The starting design is a 65-residue minibinder that lays its third and fourth strands against a PRC-barrel domain-containing protein from a Chloroflexota bacterium.

Target sequence: MVGDRMFEDETSVAWRAMPRHAPVVGADGAEIGTAETLLADDDEDIFHGIVLKRKPGGEKVEIPARRITRITTRRVVTDLGPSDAQALPAYKEK

Starting binder sequence: SEELLKKADEFMKENKGKDPKIKFLRLEEKIFYIEIAFKRFNEKKGEYRTYYARIYDNVFWIYRN

Predicted complex (target, then binder):
Amino acid sequence: MVGDRMFEDETSVAWRAMPRHAPVVGADGAEIGTAETLLADDDEDIFHGIVLKRKPGGEKVEIPARRITRITTRRVVTDLGPSDAQALPAYKEK
Amino acid sequence: SEELLKKADEFMKENKGKDPKIKFLRLEEKIFYIEIAFKRFNEKKGEYRTYYARIYDNVFWIYRN
């Protein structure tokens, strides 16, 4: 609830314009890591999600697009609670 | 809000979607978005598949699952 008000001044962008290494925040507004990779099918214009590099630790995990509520010029906003953020699937290299 | 619904209608026409299920969602006093679950024909699979669109401000994106 409090976190919902922290980013309303930021300009929303489409997923292709996600800032490099954008901070990623959970539902409470706390930073959970940085956005390292877009997961998308550019040809079909389908957004699948992002690879998050956790903070701390640096583990790479996936955040599915349905959990991402906004992308702004400054960050990626998610609806993940702390338990959700800890339960994200590991990102496996192709 | 009324502008968002107009954008949703335009989105459905441009994307040739059918059977929309629309939710109007508010994140903040000033930030809204629409989520549309809809069917669209996937030519590679030869079948209709369910997609989701999130539409807010001047942006939208389409996702699955």

All the structures and effects described here come from a structural model, so they are plausible predictions that no experiment has checked.

On the binder's fourth strand, Ile62 forms a backbone-to-backbone hydrogen bond with target Phe47 and rests against target Ile46, as do binder Tyr51 and Arg64. Binder Trp61 sits among target Trp15, Phe47, Ile68, Arg70 and Ile71, while binder Tyr63 meets target Phe47, Ala65 and Arg66. Binder Tyr56 and Val59 reach the target loop around Ser12, and binder Arg54 hydrogen-bonds to the backbone of target Ile68. Each design below is made from, and compared with, the best one so far, called the parent sequence.

The first design combines Trp61→Phe and Ile62→Glu, and predicted binding is reduced. These mutations shrink an aromatic ring and put a charge beside hydrophobic target Ile46. The binder can no longer be placed reliably, and this design alone cannot say which mutation is responsible.

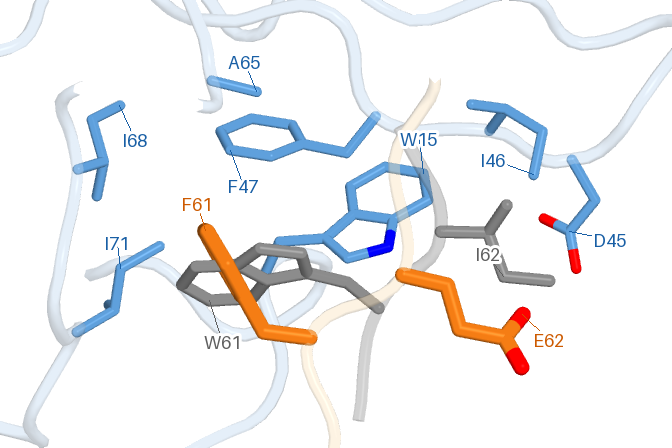
Trp61→Phe and Ile62→Glu near target Trp15, Ile46 and Phe47, with old side chains in gray, new ones in orange and target residues in blue. Dashes in these pictures mark polar contacts in a single prediction; the description keeps to bonds found in a majority of the models.

Ile62→Lys on its own is inferior by the score, again with no trustworthy binding arrangement. Isoleucine gives target Ile46 a nonpolar partner and is well suited to a strand. A flexible, charged lysine probably serves less well in both respects.

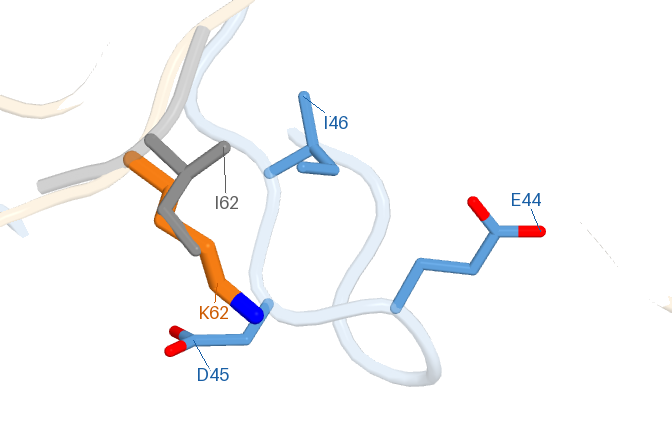
Ile62→Lys beside target Glu44, Asp45 and Ile46.

With Asn65→Ala, at the binder's C-terminus, predicted binding is essentially unchanged. The asparagine only grazes target Arg66, and the alanine has no lasting contact, so there seems little to lose. A salt bridge appears between binder Asp57 and target Arg70 without a net benefit, and the parent sequence stays.

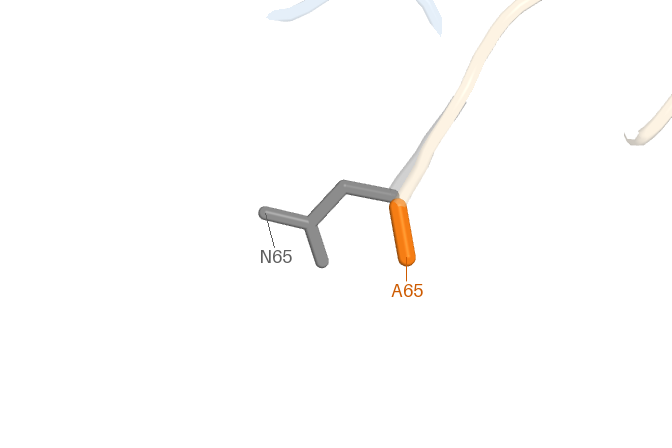
Asn65→Ala, with no target residue near enough to be drawn.

Lys44→Tyr together with Asn65→Tyr comes out about level by the score. Binder loop position 44 gives up a faint contact with target Glu44, while the ring at 65 leans on target Arg66. The binder shifts, its Arg40 hydrogen-bonding to the backbone of target Glu44 and its Asp57 pairing with target Arg5 and Arg70. A longer list of contacts does not necessarily make a better design, and neither mutation is kept.

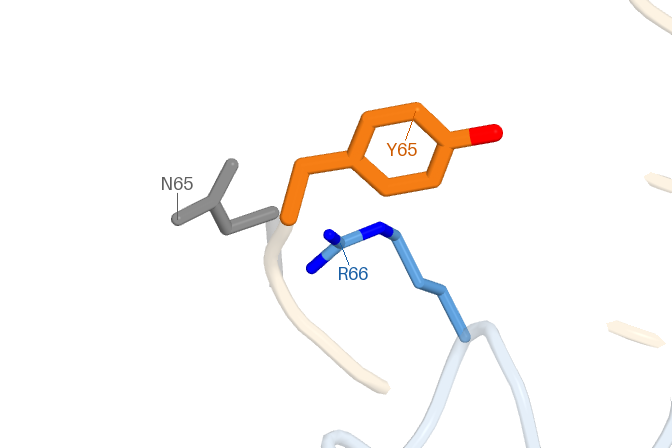
Asn65→Tyr next to target Arg66.

Pairing Glu28→Lys with Arg54→Met leaves predicted binding about the same. On the binder's first strand, position 28 trades a marginal contact with target Arg5 for contact with target Asp4. On the third, methionine cannot make arginine's hydrogen bond to target Ile68, but it settles against target Thr69. Gains and losses may cancel, and the pair is not carried forward.

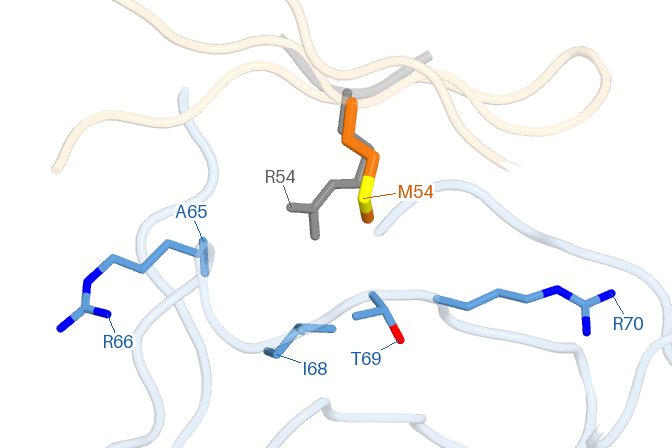
Arg54→Met near target Arg66, Ile68 and Thr69.

Lys44→Arg makes no real difference to the score. The arginine turns a glancing contact with target Glu44 into a salt bridge. Such pairs often yield little when exposed to water, which may be the case for this loop, and the parent sequence is retained.

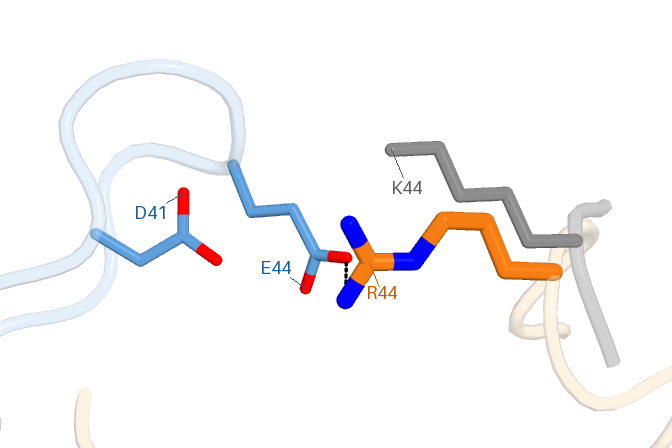
Lys44→Arg with target Asp41 and Glu44.

Arg54→Glu is far inferior by the score. Arginine donates a hydrogen bond to the backbone of target Ile68, just past a short helix, whereas the glutamate design has no dependable placement. A carboxylate cannot donate that bond and would probably be repelled by backbone carbonyl oxygens there.

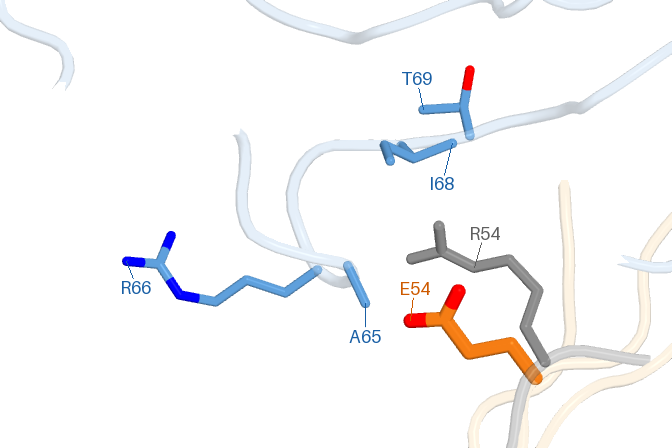
Arg54→Glu near target Ala65, Arg66, Ile68 and Thr69.

For Arg54→Lys, predicted binding is effectively unchanged. Lysine preserves both the positive charge and the hydrogen bond to target Ile68, which suggests that arginine's particular shape is dispensable. With nothing gained, arginine remains.

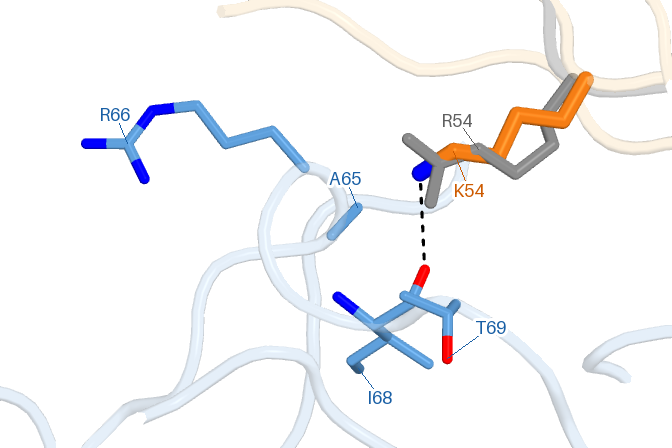
Arg54→Lys near target Ala65, Arg66, Ile68 and Thr69.

The next design carries Phe32→Asp and Ile62→Tyr, and predicted binding is improved. In a binder loop, Phe32 has no stable partner, whereas aspartate reaches target Arg70, where its negative charge should be welcome. Tyr62 keeps the backbone bond to target Phe47 but loses the packing against target Ile46. Elsewhere, binder Arg64 gains a backbone bond to target Phe47, binder Ile31 meets target Arg5, and binder Trp61 leaves target Ile68, Arg70 and Ile71 while picking up Ala14. Neither mutation can take the credit alone, and both enter the parent sequence.

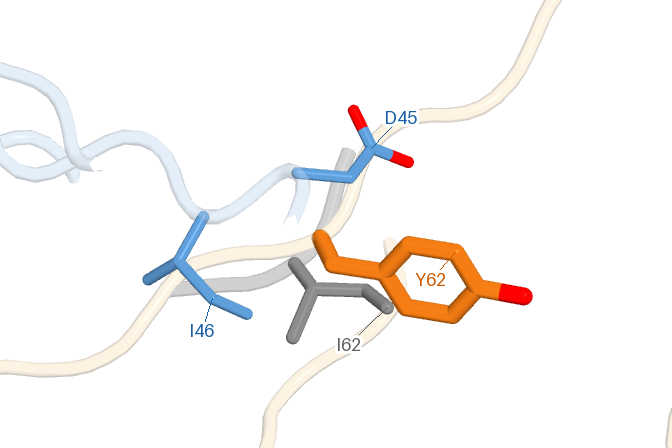
Ile62→Tyr beside target Asp45 and Ile46.

Against this new parent sequence, Tyr63→Phe reduces predicted binding. Without its hydroxyl, this fourth-strand ring still touches target Phe47, Ala65 and Arg66, so its own contacts do not explain the result. The cause may be indirect: binder Arg54 loses packing with target Arg66 and binder Arg64 with target Ile46, although binder Trp61 regains target Ile68.

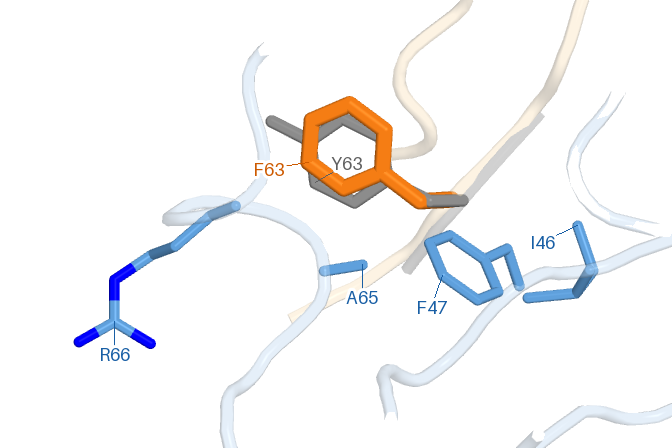
Tyr63→Phe among target Ile46, Phe47, Ala65 and Arg66.

Asn58→Asp, in the loop joining the binder's third and fourth strands, is inferior by the score. In the parent sequence, the asparagine hydrogen-bonds to the backbone of target Ser12. Aspartate holds no consistent contact, plausibly because it lacks the amide donor. A new contact between binder Asn65 and target Arg66 does not make up the difference.

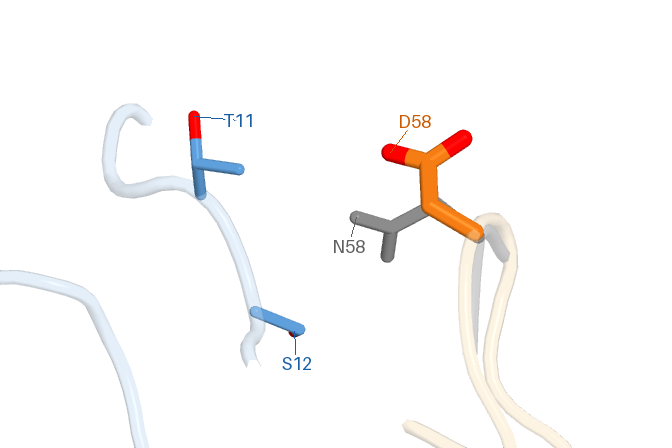
Asn58→Asp next to target Thr11 and Ser12.

Trp61→Phe, now made alone, is superior by the score and is carried forward. The smaller ring keeps target Trp15 and Phe47 and releases Ala14. Binder Tyr56 moves its hydrogen bond from the backbone of target Thr69 to that of Val13 and gains target Ile71, while binder Asp57 forms a salt bridge with target Arg5. Binder Asp32 and Val59 lose touch with target Arg70 and Ser12, respectively. Phenylalanine may let its neighbours settle more favorably. The result also casts suspicion on Glu62 in the first design, though the parent sequence differs.

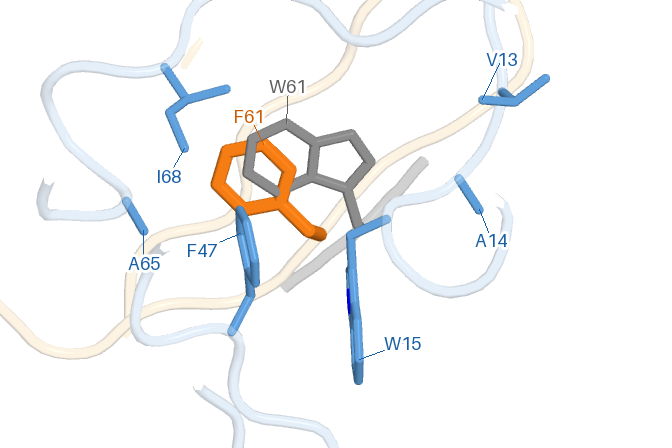
Trp61→Phe among target Ala14, Trp15, Phe47, Ala65 and Ile68.

When Asp32→Glu and Asp57→Asn are made together, predicted binding is sharply reduced. In the parent sequence, Asp32 touches target Arg5, and Asp57 forms salt bridges with target Arg5 and Arg70 as well as a hydrogen bond to target Ser12. The mutant cannot be positioned with any certainty. Losing the charge at 57 is a likely cause, but the longer side chain at 32 could contribute.

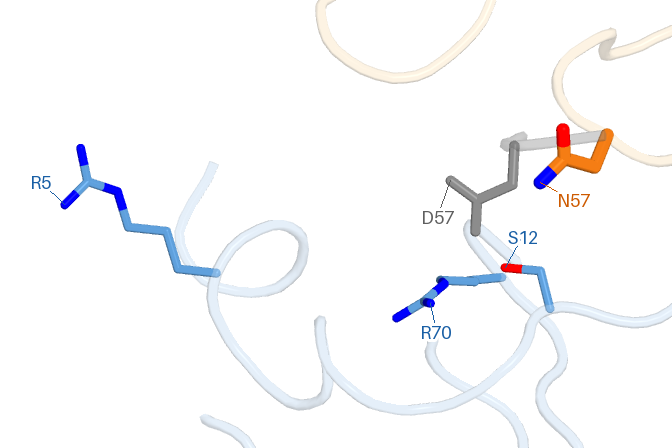
Asp57→Asn with target Arg5, Ser12 and Arg70.

Tyr33→His gives a design that is much inferior by the score. This binder loop tyrosine lies against target Thr69, and with histidine no convincing complex emerges. The smaller, more polar ring may pack less well or support the loop poorly, but that contact alone hardly explains so large a drop.

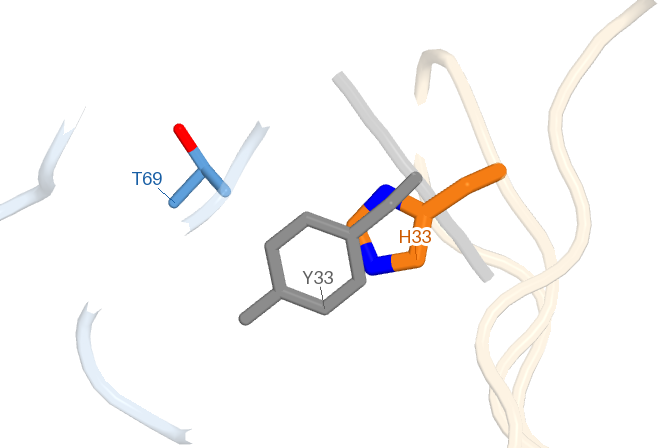
Tyr33→His beside target Thr69.

With Asp57→Ser, predicted binding is reduced. The salt bridges to target Arg5 and Arg70 disappear, as does the hydrogen bond to target Ser12. Nearby contacts rearrange: binder Tyr56 returns to the backbone of target Thr69 and lets go of target Ile71, while binder Asn58 recovers its bond to target Ser12. This single mutation supports the idea that a negative charge between the target's arginines matters.

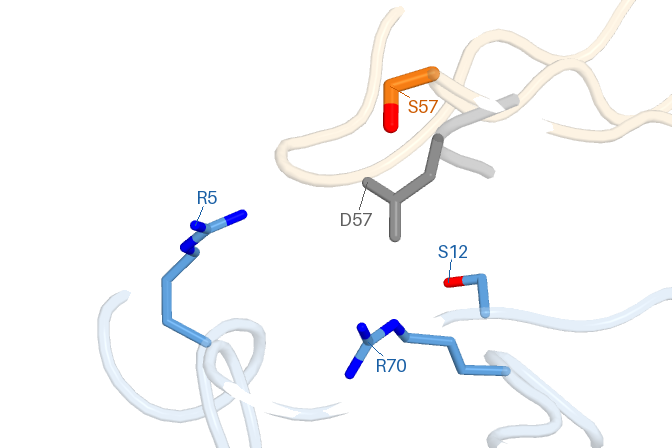
Asp57→Ser with target Arg5, Ser12 and Arg70.

Tyr62→Ile, a return to the starting residue, improves predicted binding and joins the parent sequence. The backbone bond to target Phe47 persists, while the side chain switches from target Asp45 to Ile46, a better hydrophobic match. Binder Phe61 also gains target Ala65 and Ile68. The earlier paired gain may therefore have owed more to Asp32 than to Tyr62, although position 61 has changed in between.

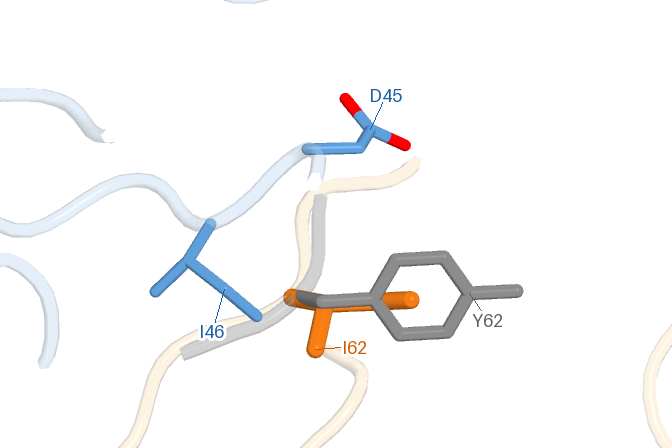
Tyr62→Ile beside target Asp45 and Ile46.

Combining Ile31→Gly with Val59→Gly greatly reduces predicted binding and leaves the binder's placement uncertain. In the parent sequence, loop residue Ile31 has no persistent target contact, while Val59 on the fourth strand covers target Ser12, Val13 and Ala14. Glycine removes that packing surface, and either mutation could loosen the binder's fold. Their effects cannot be separated here.

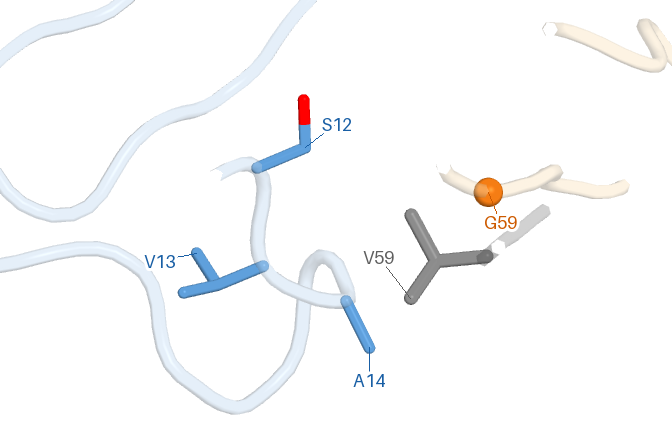
Val59→Gly next to target Ser12, Val13 and Ala14.

Arg54→Tyr is inferior by a wide margin in the score. In this parent sequence, arginine hydrogen-bonds to the backbones of target Arg66 and Ile68, and the tyrosine design finds no reliable fit. Since lysine is tolerated earlier, as is methionine in a paired design, the trouble may be a bulky, rigid ring where a slender, flexible chain fits.

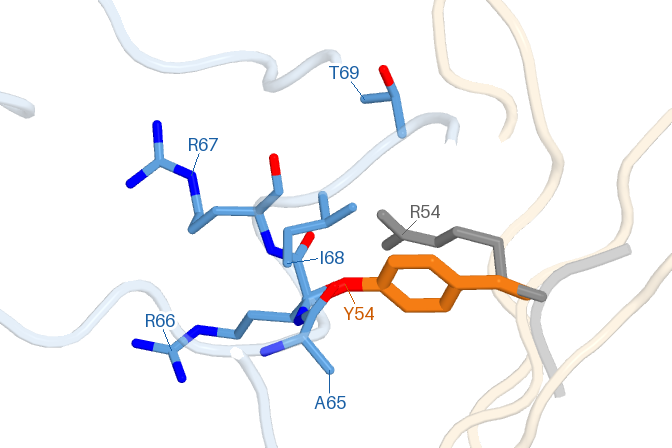
Arg54→Tyr near target Arg66, Arg67, Ile68 and Thr69.

The best design overall is the one produced by Tyr62→Ile. It differs from the start only by Phe32→Asp and Trp61→Phe, yet it is far superior by the score, and its interface is predicted with confidence.

Final binder sequence: SEELLKKADEFMKENKGKDPKIKFLRLEEKIDYIEIAFKRFNEKKGEYRTYYARIYDNVFFIYRN

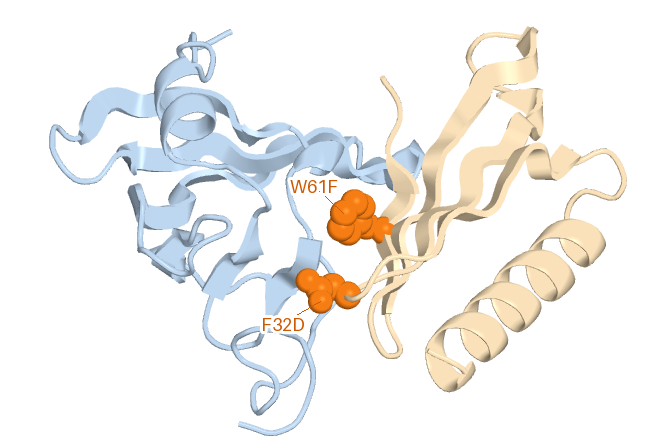
The whole final complex, with the target in pale blue, the binder in pale orange and side chains that differ from the start as orange spheres.

For this target, the predictions favor a binder strand that hydrogen-bonds to the backbone of target Phe47 and presents well-fitted hydrophobic side chains. That means phenylalanine at binder position 61 against target Trp15 and Phe47, isoleucine at 62 against target Ile46, and tyrosine in preference to phenylalanine at 63. Binder Tyr56 and Val59 cover the target loop around Ser12, though neither is tested alone.

Around that core, the predictions favor aspartate at binder position 57 between target Arg5 and Arg70, probably another aspartate at 32, and tyrosine at 33. Position 54 suits a long, flexible side chain, with arginine or lysine able to bond to the target backbone. The mutations tried at 44 and 65 make little difference. The changes to avoid are a charge at 62, glutamate or tyrosine at 54, histidine at 33, aspartate at 58, loss of the charge at 57, and glycines at 31 and 59 together.